The surface this nanobody covers has two parts: a helical face with exposed hydrophobic side chains and charges along its edge, and beside it a stretch of β-sheet rich in aromatic and aliphatic residues. It belongs to an alpha-glucosidase C-terminal domain-containing protein from Enterococcus thailandicus.

The target: INVEQALTDSSSIFYTYKKLIELRKQNEIVVWGAYRLLEDTPEKVFAYTRELGAEKWLVVTNISEELNEFRMPTPAKEVLVANYELTIESLTGEINLRPYEAFAVRL

The starting nanobody: EVQLVESGGGLVQPGGSLRLSCVGSGRISPGDVMGWYRQAPGQEPEFLARILGKVITDYADSVKGRFTISRDLAKSTVYLQMDYLKPEDTAVYYCNALIFLEADEAWGQGTQVTVSS

Predicted starting complex, target first:
């Protein structure tokens, strides 16, 4: 199976959304953490952070068939959920979100 | 909290068409997934269709080609156009939403569709 083909399947973003809901049910930060919507994103990119004590998460989705630029608020420390292969080294500064890319990371 | 209200169900003859609507209250956005499921008595809900934004769609094989999901973002409404209806399409139809900003799931109360002569 072609990894790029599987990751760009529209079903993979739906599955990732289900995984994010599952992650919420298991984690105190999503229930009690301070919420902040990121404002300077492209029209089809949605992103927010959650923060509780020293724990901070970033959740991002690109609902577009096109690449969209996104600026990481701080470098990521760990990938929690993703529908593309991600490395911590790639998640800093300005990044390009791939078609239908969605992820949650620890910052 | 998001609330979903379905409408458009009813009695229709085999071969007929119906259009279901689901209006969301609260904070529904283009980044949320909206979809349709149905449930016949004594069975688990069956996935039918879902949409993200206005164009990213997915359909169950059982309804592909006959059912079309669409969305009016300004009205926070998702639609299910059902054509060439068959008696086996008889069920309660539920609207569903996956809310990105809350990482949560919402369900409507359901609307009955009955396909019978």
């Amino acid at each position: 199976i072609n990894v790029e083909q599987a990751l760009t399947d529209s079903s993979s973003i739906f599955y990732t959304y289900k995984k994010l809901i599952e992650l919420r049910k298991q984690n105190e930060i999503v229930v009690w953490g301070a919420y902040r919507l990121l404002e300077d994103t492209p029209e089809k990119v949605f992103a927010y952070t959650r923060e509780l004590g020293a724990e901070k998460w970033l959740v991002v989705t690109n609902i577009s068939e096109e690449l969209n630029e996104f600026r990481m608020p701080t470098p990521a420390k760990e990938v929690l959920v993703a529908n593309y292969e991600l490395t911590i080294e790639s998640l800093t500064g300005e990044i390009n979100l791939r078609p239908y890319e969605a992820f949650a990371v620890r910052l | 909290e998001v609330q979903l209200v379905e409408s458009g169900g009813g009695l229709v003859q085999p071969g007929g068409s119906l259009r279901l609507s689901c209006v969301g209250s609260g904070r529904i956005s283009p980044g949320d997934v909206m979809g349709w499921y149905r449930q016949a008595p004594g069975q688990e809900p069956e996935f039918l269709a879902r949409i993200l934004g206005k164009v990213i769609t997915d359909y169950a094989d059982s309804v592909k080609g006959r059912f079309t999901i669409s969305r009016d973002l300004a009205k926070s409404t998702v639609y299910l156009q059902m054509d060439y209806l068959k008696p086996e399409d008889t069920a309660v139809y539920y609207c569903n939403a996956l809310i990105f900003l809350e990482a949560d799931e919402a369900w409507g109360q359901g609307t009955q569709v009955t396909v019978s002569s």

Residues are numbered sequentially along each chain, without an antibody scheme. Every structure and every change in binding here comes from computation, with nothing measured. Each mutant is made from the best design so far and compared with it, and replacements are always in the binder.

## Mutant 1: G31A

We begin in CDR1, where G31 has only a backbone hydrogen bond to the target's Y17. With alanine there, predicted binding is improved. The bond survives, and the new methyl group reaches the target's F46, probably filling a little hydrophobic space. We keep A31.

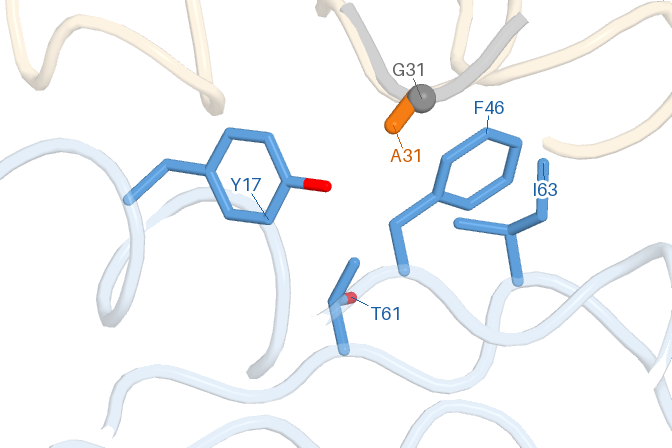
G31A near the target's Y17, F46, T61 and I63, with the old residue in gray, the new in orange and target residues in blue. Throughout, dashed lines are the polar contacts of just the one model drawn; some don't hold up in repeat predictions, and the text doesn't count them.

## Mutant 2: R50A+E105P

The binder's R50, in CDR2, lies against the target's F14, while E105, in CDR3, forms a salt bridge with its K18. Predicted binding is greatly reduced, and the mutant cannot be placed reliably on the target. Alanine removes most of a side chain, and proline removes a charge and constrains the backbone, so either could be responsible.

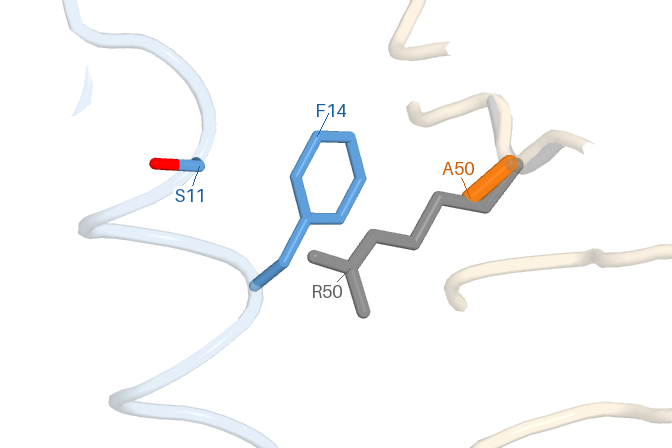
R50A, overlaid on the earlier design's pose, with the target's S11 and F14.

## Mutant 3: D58R+L101V

D58 in CDR2 touches the target's F14, and L101 in CDR3 rests on its Y48. This pair improves predicted binding. R58 forms a salt bridge with the target's D9, while V101 touches Y35 and Y48 and makes a backbone hydrogen bond to the target's R50. Nearby, the binder's own R50 gains a hydrogen bond to S11. Better charge matching and a snugger loop are both plausible, and both replacements go forward.

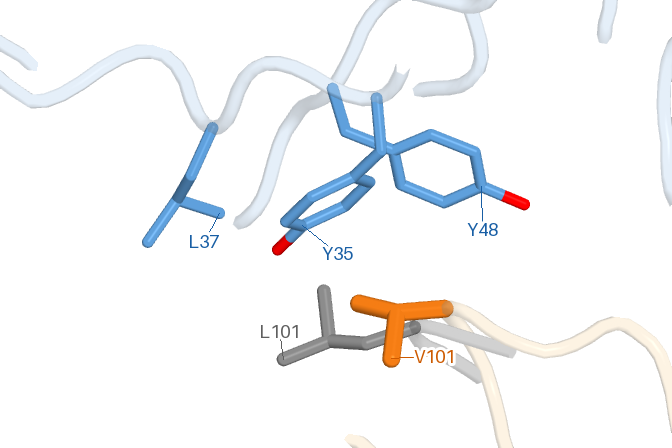
L101V beside the target's Y35, L37 and Y48.

## Mutant 4: L52A

L52, in CDR2, sits against the target's I13 and I63. Shortening it reduces predicted binding. Alanine only grazes I63, and although the binder's I56 now contacts that residue, the hydrophobic patch is probably left underfilled.

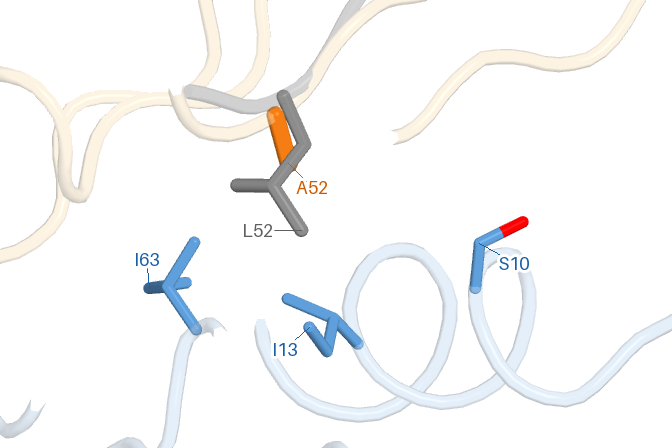
L52A with the target's S10, I13 and I63.

## Mutant 5: R58D+F100L

R58 pairs with the target's D9. F100, in CDR3, occupies a pocket formed by the target's Y17, F46, Y48, V59, V60 and T61. Here predicted binding is reduced. D58 returns to F14 without the salt bridge, and L100 keeps only Y17 and Y48, along with the backbone hydrogen bond to Y48. Either loss could matter.

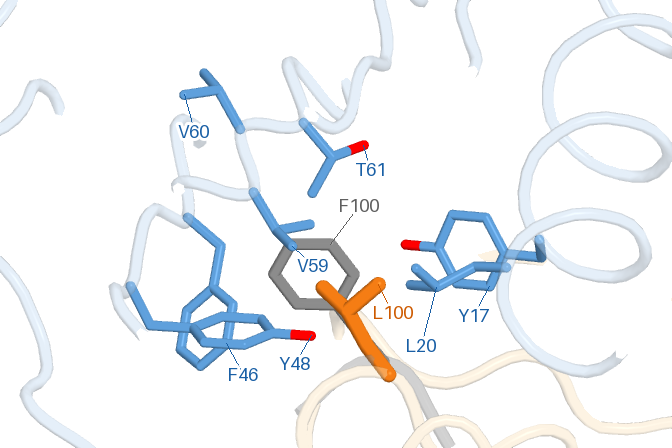
F100L among the target's Y17, L20, F46, Y48, V59, V60 and T61.

## Mutant 6: L98T+F100Y

L98, in CDR3, spans the target's F14, Y17, K18 and I21, and F100 fills its pocket. The result is a reduction in predicted binding. The tyrosine keeps most pocket contacts and adds hydrogen bonds to the target's F46 and T61, but T98 reaches only I21. Lost coverage of the helix is the likelier cause, though this pair cannot establish it.

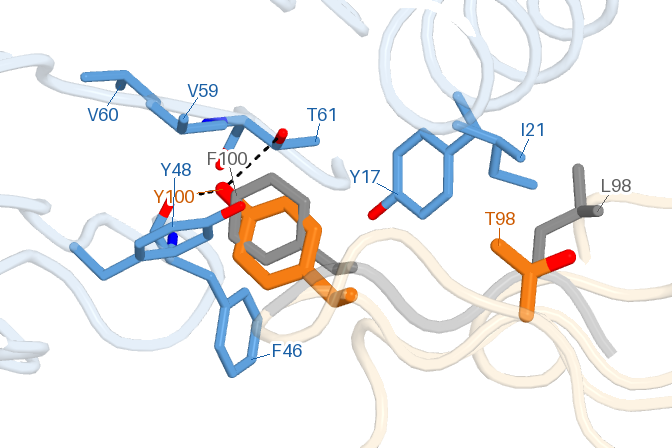
L98T+F100Y with the target's Y17, I21, F46, Y48, V59, V60 and T61.

## Mutant 7: L98F+D104T

Again we replace L98 on the helix, now together with D104, a CDR3 residue touching the target's R24. Predicted binding is reduced. Both new side chains keep their predecessors' partners, but the binder's E105 loses its salt bridge to K18, perhaps disturbed by the bulkier ring.

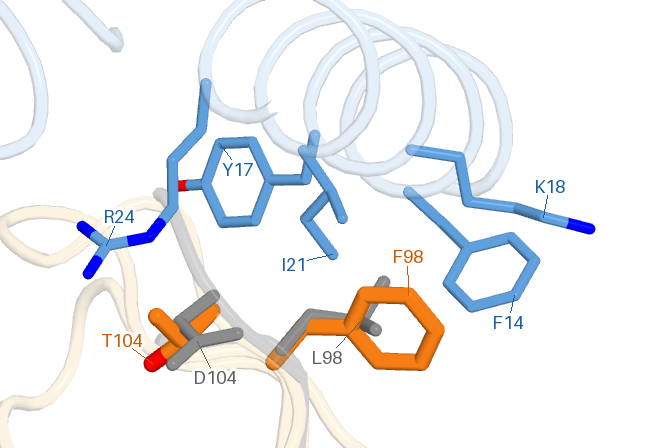
L98F+D104T with the target's F14, Y17, K18, I21 and R24.

## Mutant 8: V33I+D104L

V33, in CDR1, touches only the target's Y17, and D104 lies against its R24. Together, these replacements improve predicted binding. I33 extends to I13 and F14 as well, while L104 stays on R24, possibly along the nonpolar stem of the arginine. Extra hydrophobic burial is a reasonable explanation, and we carry both forward.

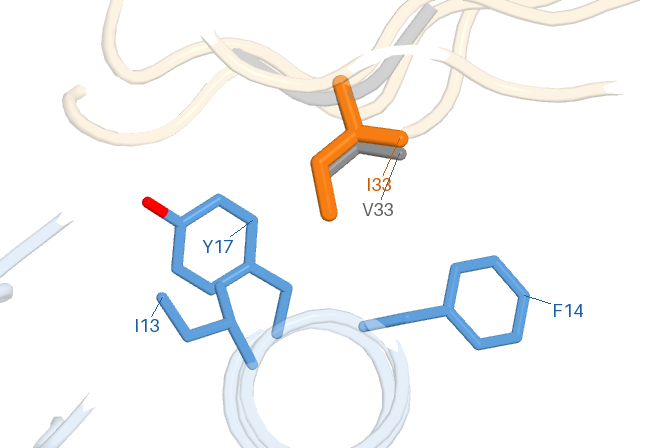
V33I against the target's I13, F14 and Y17.

## Mutant 9: F100M+A103Q

F100 is in its pocket, and A103, further along CDR3, touches the target's L20. We see a large reduction in predicted binding. Q103 adds contact with V30 and a hydrogen bond to the L20 backbone, but the M100 side chain reaches only Y17 and L20. The binder's E102 also loses a salt bridge to the target's R50. A poorly filled pocket is a likely cause, though glutamine may contribute.

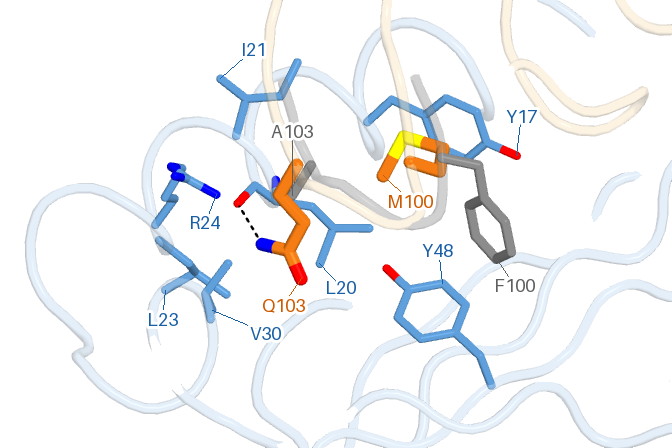
F100M+A103Q with the target's Y17, L20, I21, L23, R24, V30 and Y48.

## Mutant 10: P30D+F100L

P30 in CDR1 and F100 in CDR3 both touch the target's F46, with F100 reaching on into the sheet. Predicted binding is reduced for this mutant. D30 leaves F46 and merely brushes I63, and L100 falls short of V59, V60 and T61. Both changes give up nonpolar contact, which probably accounts for the result.

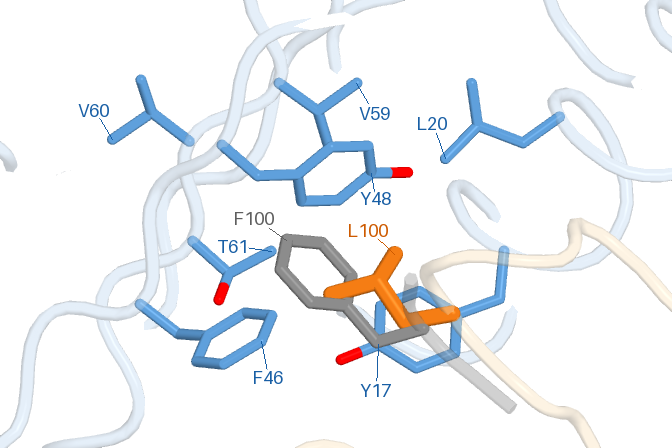
F100L with the target's Y17, L20, F46, Y48, V59, V60 and T61.

## Mutant 11: A31F+L52Y

A31 touches the target's F46 and hydrogen-bonds to its Y17, while L52 covers I13 and I63. With aromatics at both positions, predicted binding is sharply reduced. Yet both touch more of the target: F31 adds K44, V45, T61 and I63, and Y52 adds S10 and F14. Meanwhile the binder's P30 leaves F46, and its R50 loses the bond to S11. Crowding is possible, but the contacts do not explain so large a drop.

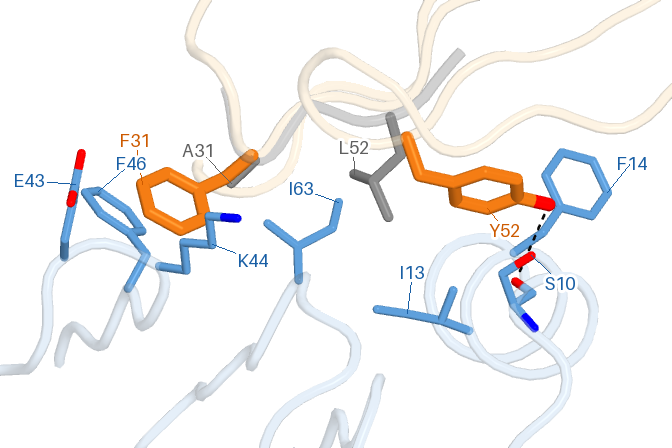
A31F+L52Y with the target's S10, I13, F14, E43, K44, F46 and I63.

## Mutant 12: L98F

Now L98 changes alone, from its seat on the target's F14, Y17, K18 and I21. Phenylalanine reduces predicted binding. It touches the same residues, and once more the salt bridge from the binder's E105 to K18 disappears. The ring seems to disturb that pairing without gaining a new partner.

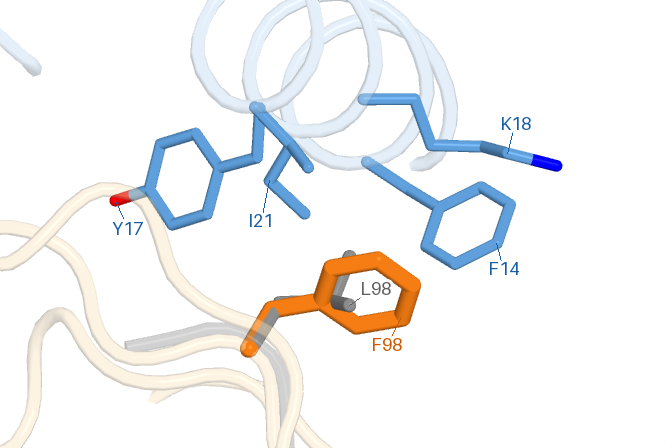
L98F against the target's F14, Y17, K18 and I21.

## Mutant 13: A31S+F100V

A31 and F100 each contact the target's Y17 and F46, with F100 extending across the pocket. Predicted binding is strongly reduced. Serine preserves alanine's contacts, whereas valine keeps only Y17, F46 and the backbone bond to Y48. The binder's P30 also loses F46, and its E102 loses the target's R50. The short valine is the main suspect, although serine's effect is not separated out.

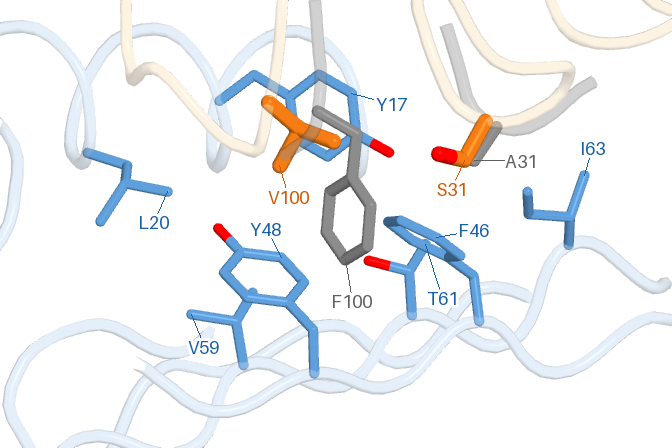
A31S+F100V with the target's Y17, L20, F46, Y48, V59, T61 and I63.

## Mutant 14: L104D

This replacement returns L104, which rests on the target's R24, to aspartate. Predicted binding is reduced, so leucine contributes in its own right. Aspartate still touches R24, and the contacts alone do not explain the difference. It forms no salt bridge here, so it may pay for shedding water and get little back.

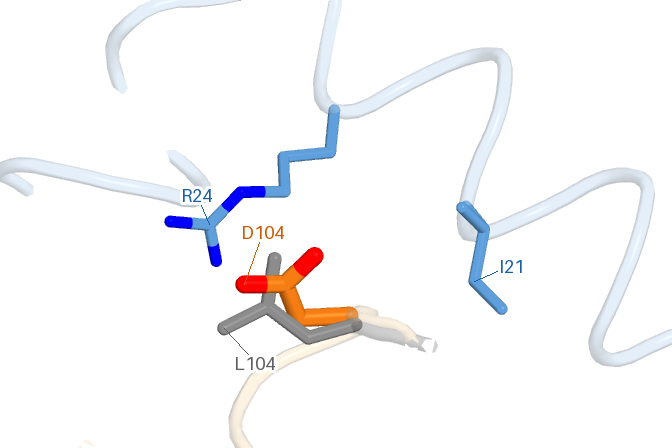
L104D near the target's I21 and R24.

## Mutant 15: R50F

The binder's R50 hydrogen-bonds to the target's S11 and leans on F14. Predicted binding is essentially unchanged. Phenylalanine keeps the F14 contact, though the S11 bond goes and the binder's I33 loses I13. Covering F14 may matter more here than carrying a charge. The best design so far retains arginine.

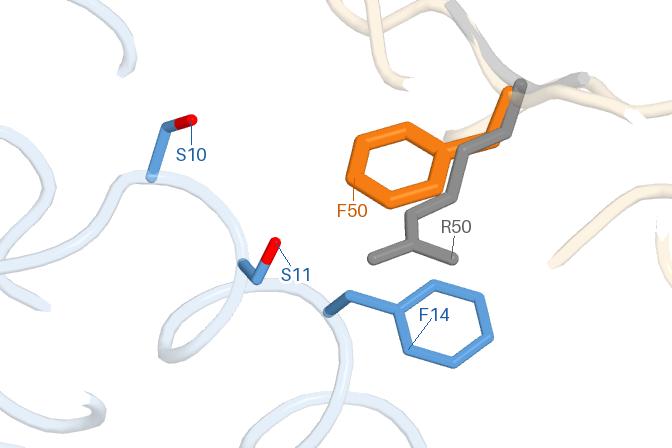
R50F with the target's S10, S11 and F14.

## Mutant 16: F100Y

F100, deep in the pocket between the target's Y17 and the sheet, is now replaced alone. Tyrosine leaves predicted binding about the same. It loses V60 but gains hydrogen bonds to T61 and the F46 backbone, which may just repay the cost of burying a hydroxyl. This tolerance also points to L98T as the likely problem in mutant 6. We stay with phenylalanine.

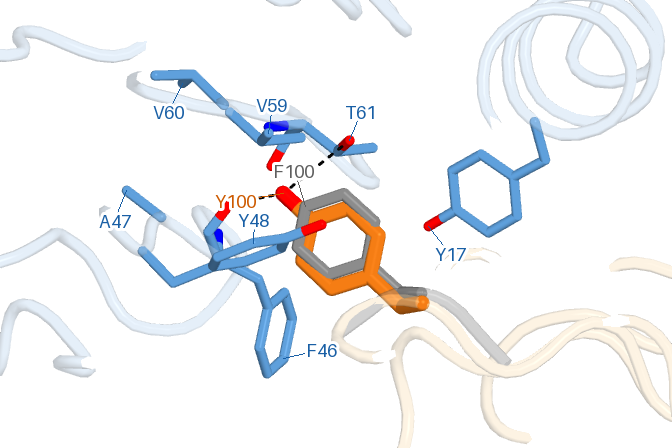
F100Y among the target's Y17, F46, A47, Y48, V59, V60 and T61.

## The design and its target

The best design overall is mutant 8, carrying G31A+V33I+D58R+L101V+D104L. Its predicted binding is greatly improved over the start, and its interface is modelled with confidence.

Its sequence: EVQLVESGGGLVQPGGSLRLSCVGSGRISPADIMGWYRQAPGQEPEFLARILGKVITRYADSVKGRFTISRDLAKSTVYLQMDYLKPEDTAVYYCNALIFVEALEAWGQGTQVTVSS

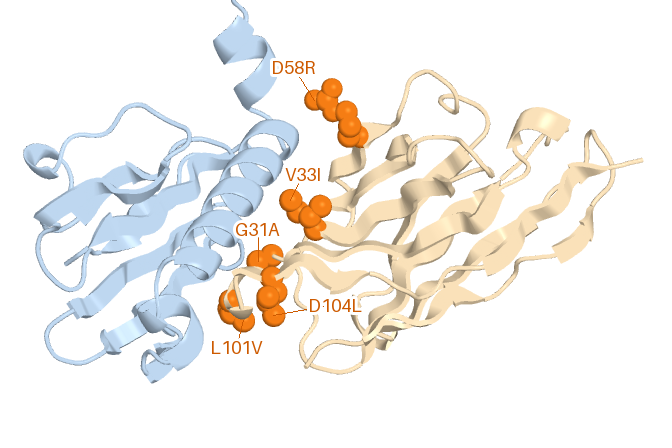
The final complex, with the target in pale blue, the binder in pale orange and side chains that differ from the start as orange spheres.

So what does this target want? The predictions favor an aromatic ring, phenylalanine or tyrosine, at binder position 100, filling the pocket between the target's Y17 and its sheet. Every mutant with leucine, methionine or valine there fares worse, though each carries a second replacement.

Around that anchor, they favor moderately sized nonpolar side chains: alanine at 31 against the target's F46, leucine at 52 on I13 and I63, leucine at 98 along the helix, and leucine at 104 on R24. The binder's I33 and V101 fit this pattern, though neither is tested alone, and position 50 accepts arginine or phenylalanine over the target's F14. At the rim, the favored design pairs its R58, E102 and E105 with the target's D9, R50 and K18, respectively.

The predictions argue against shrinking 52, placing phenylalanine at 98 or aspartate at 104, enlarging 31 and 52 together, and combining R50A with E105P. They favor side chains that fit the available space while leaving neighboring contacts intact.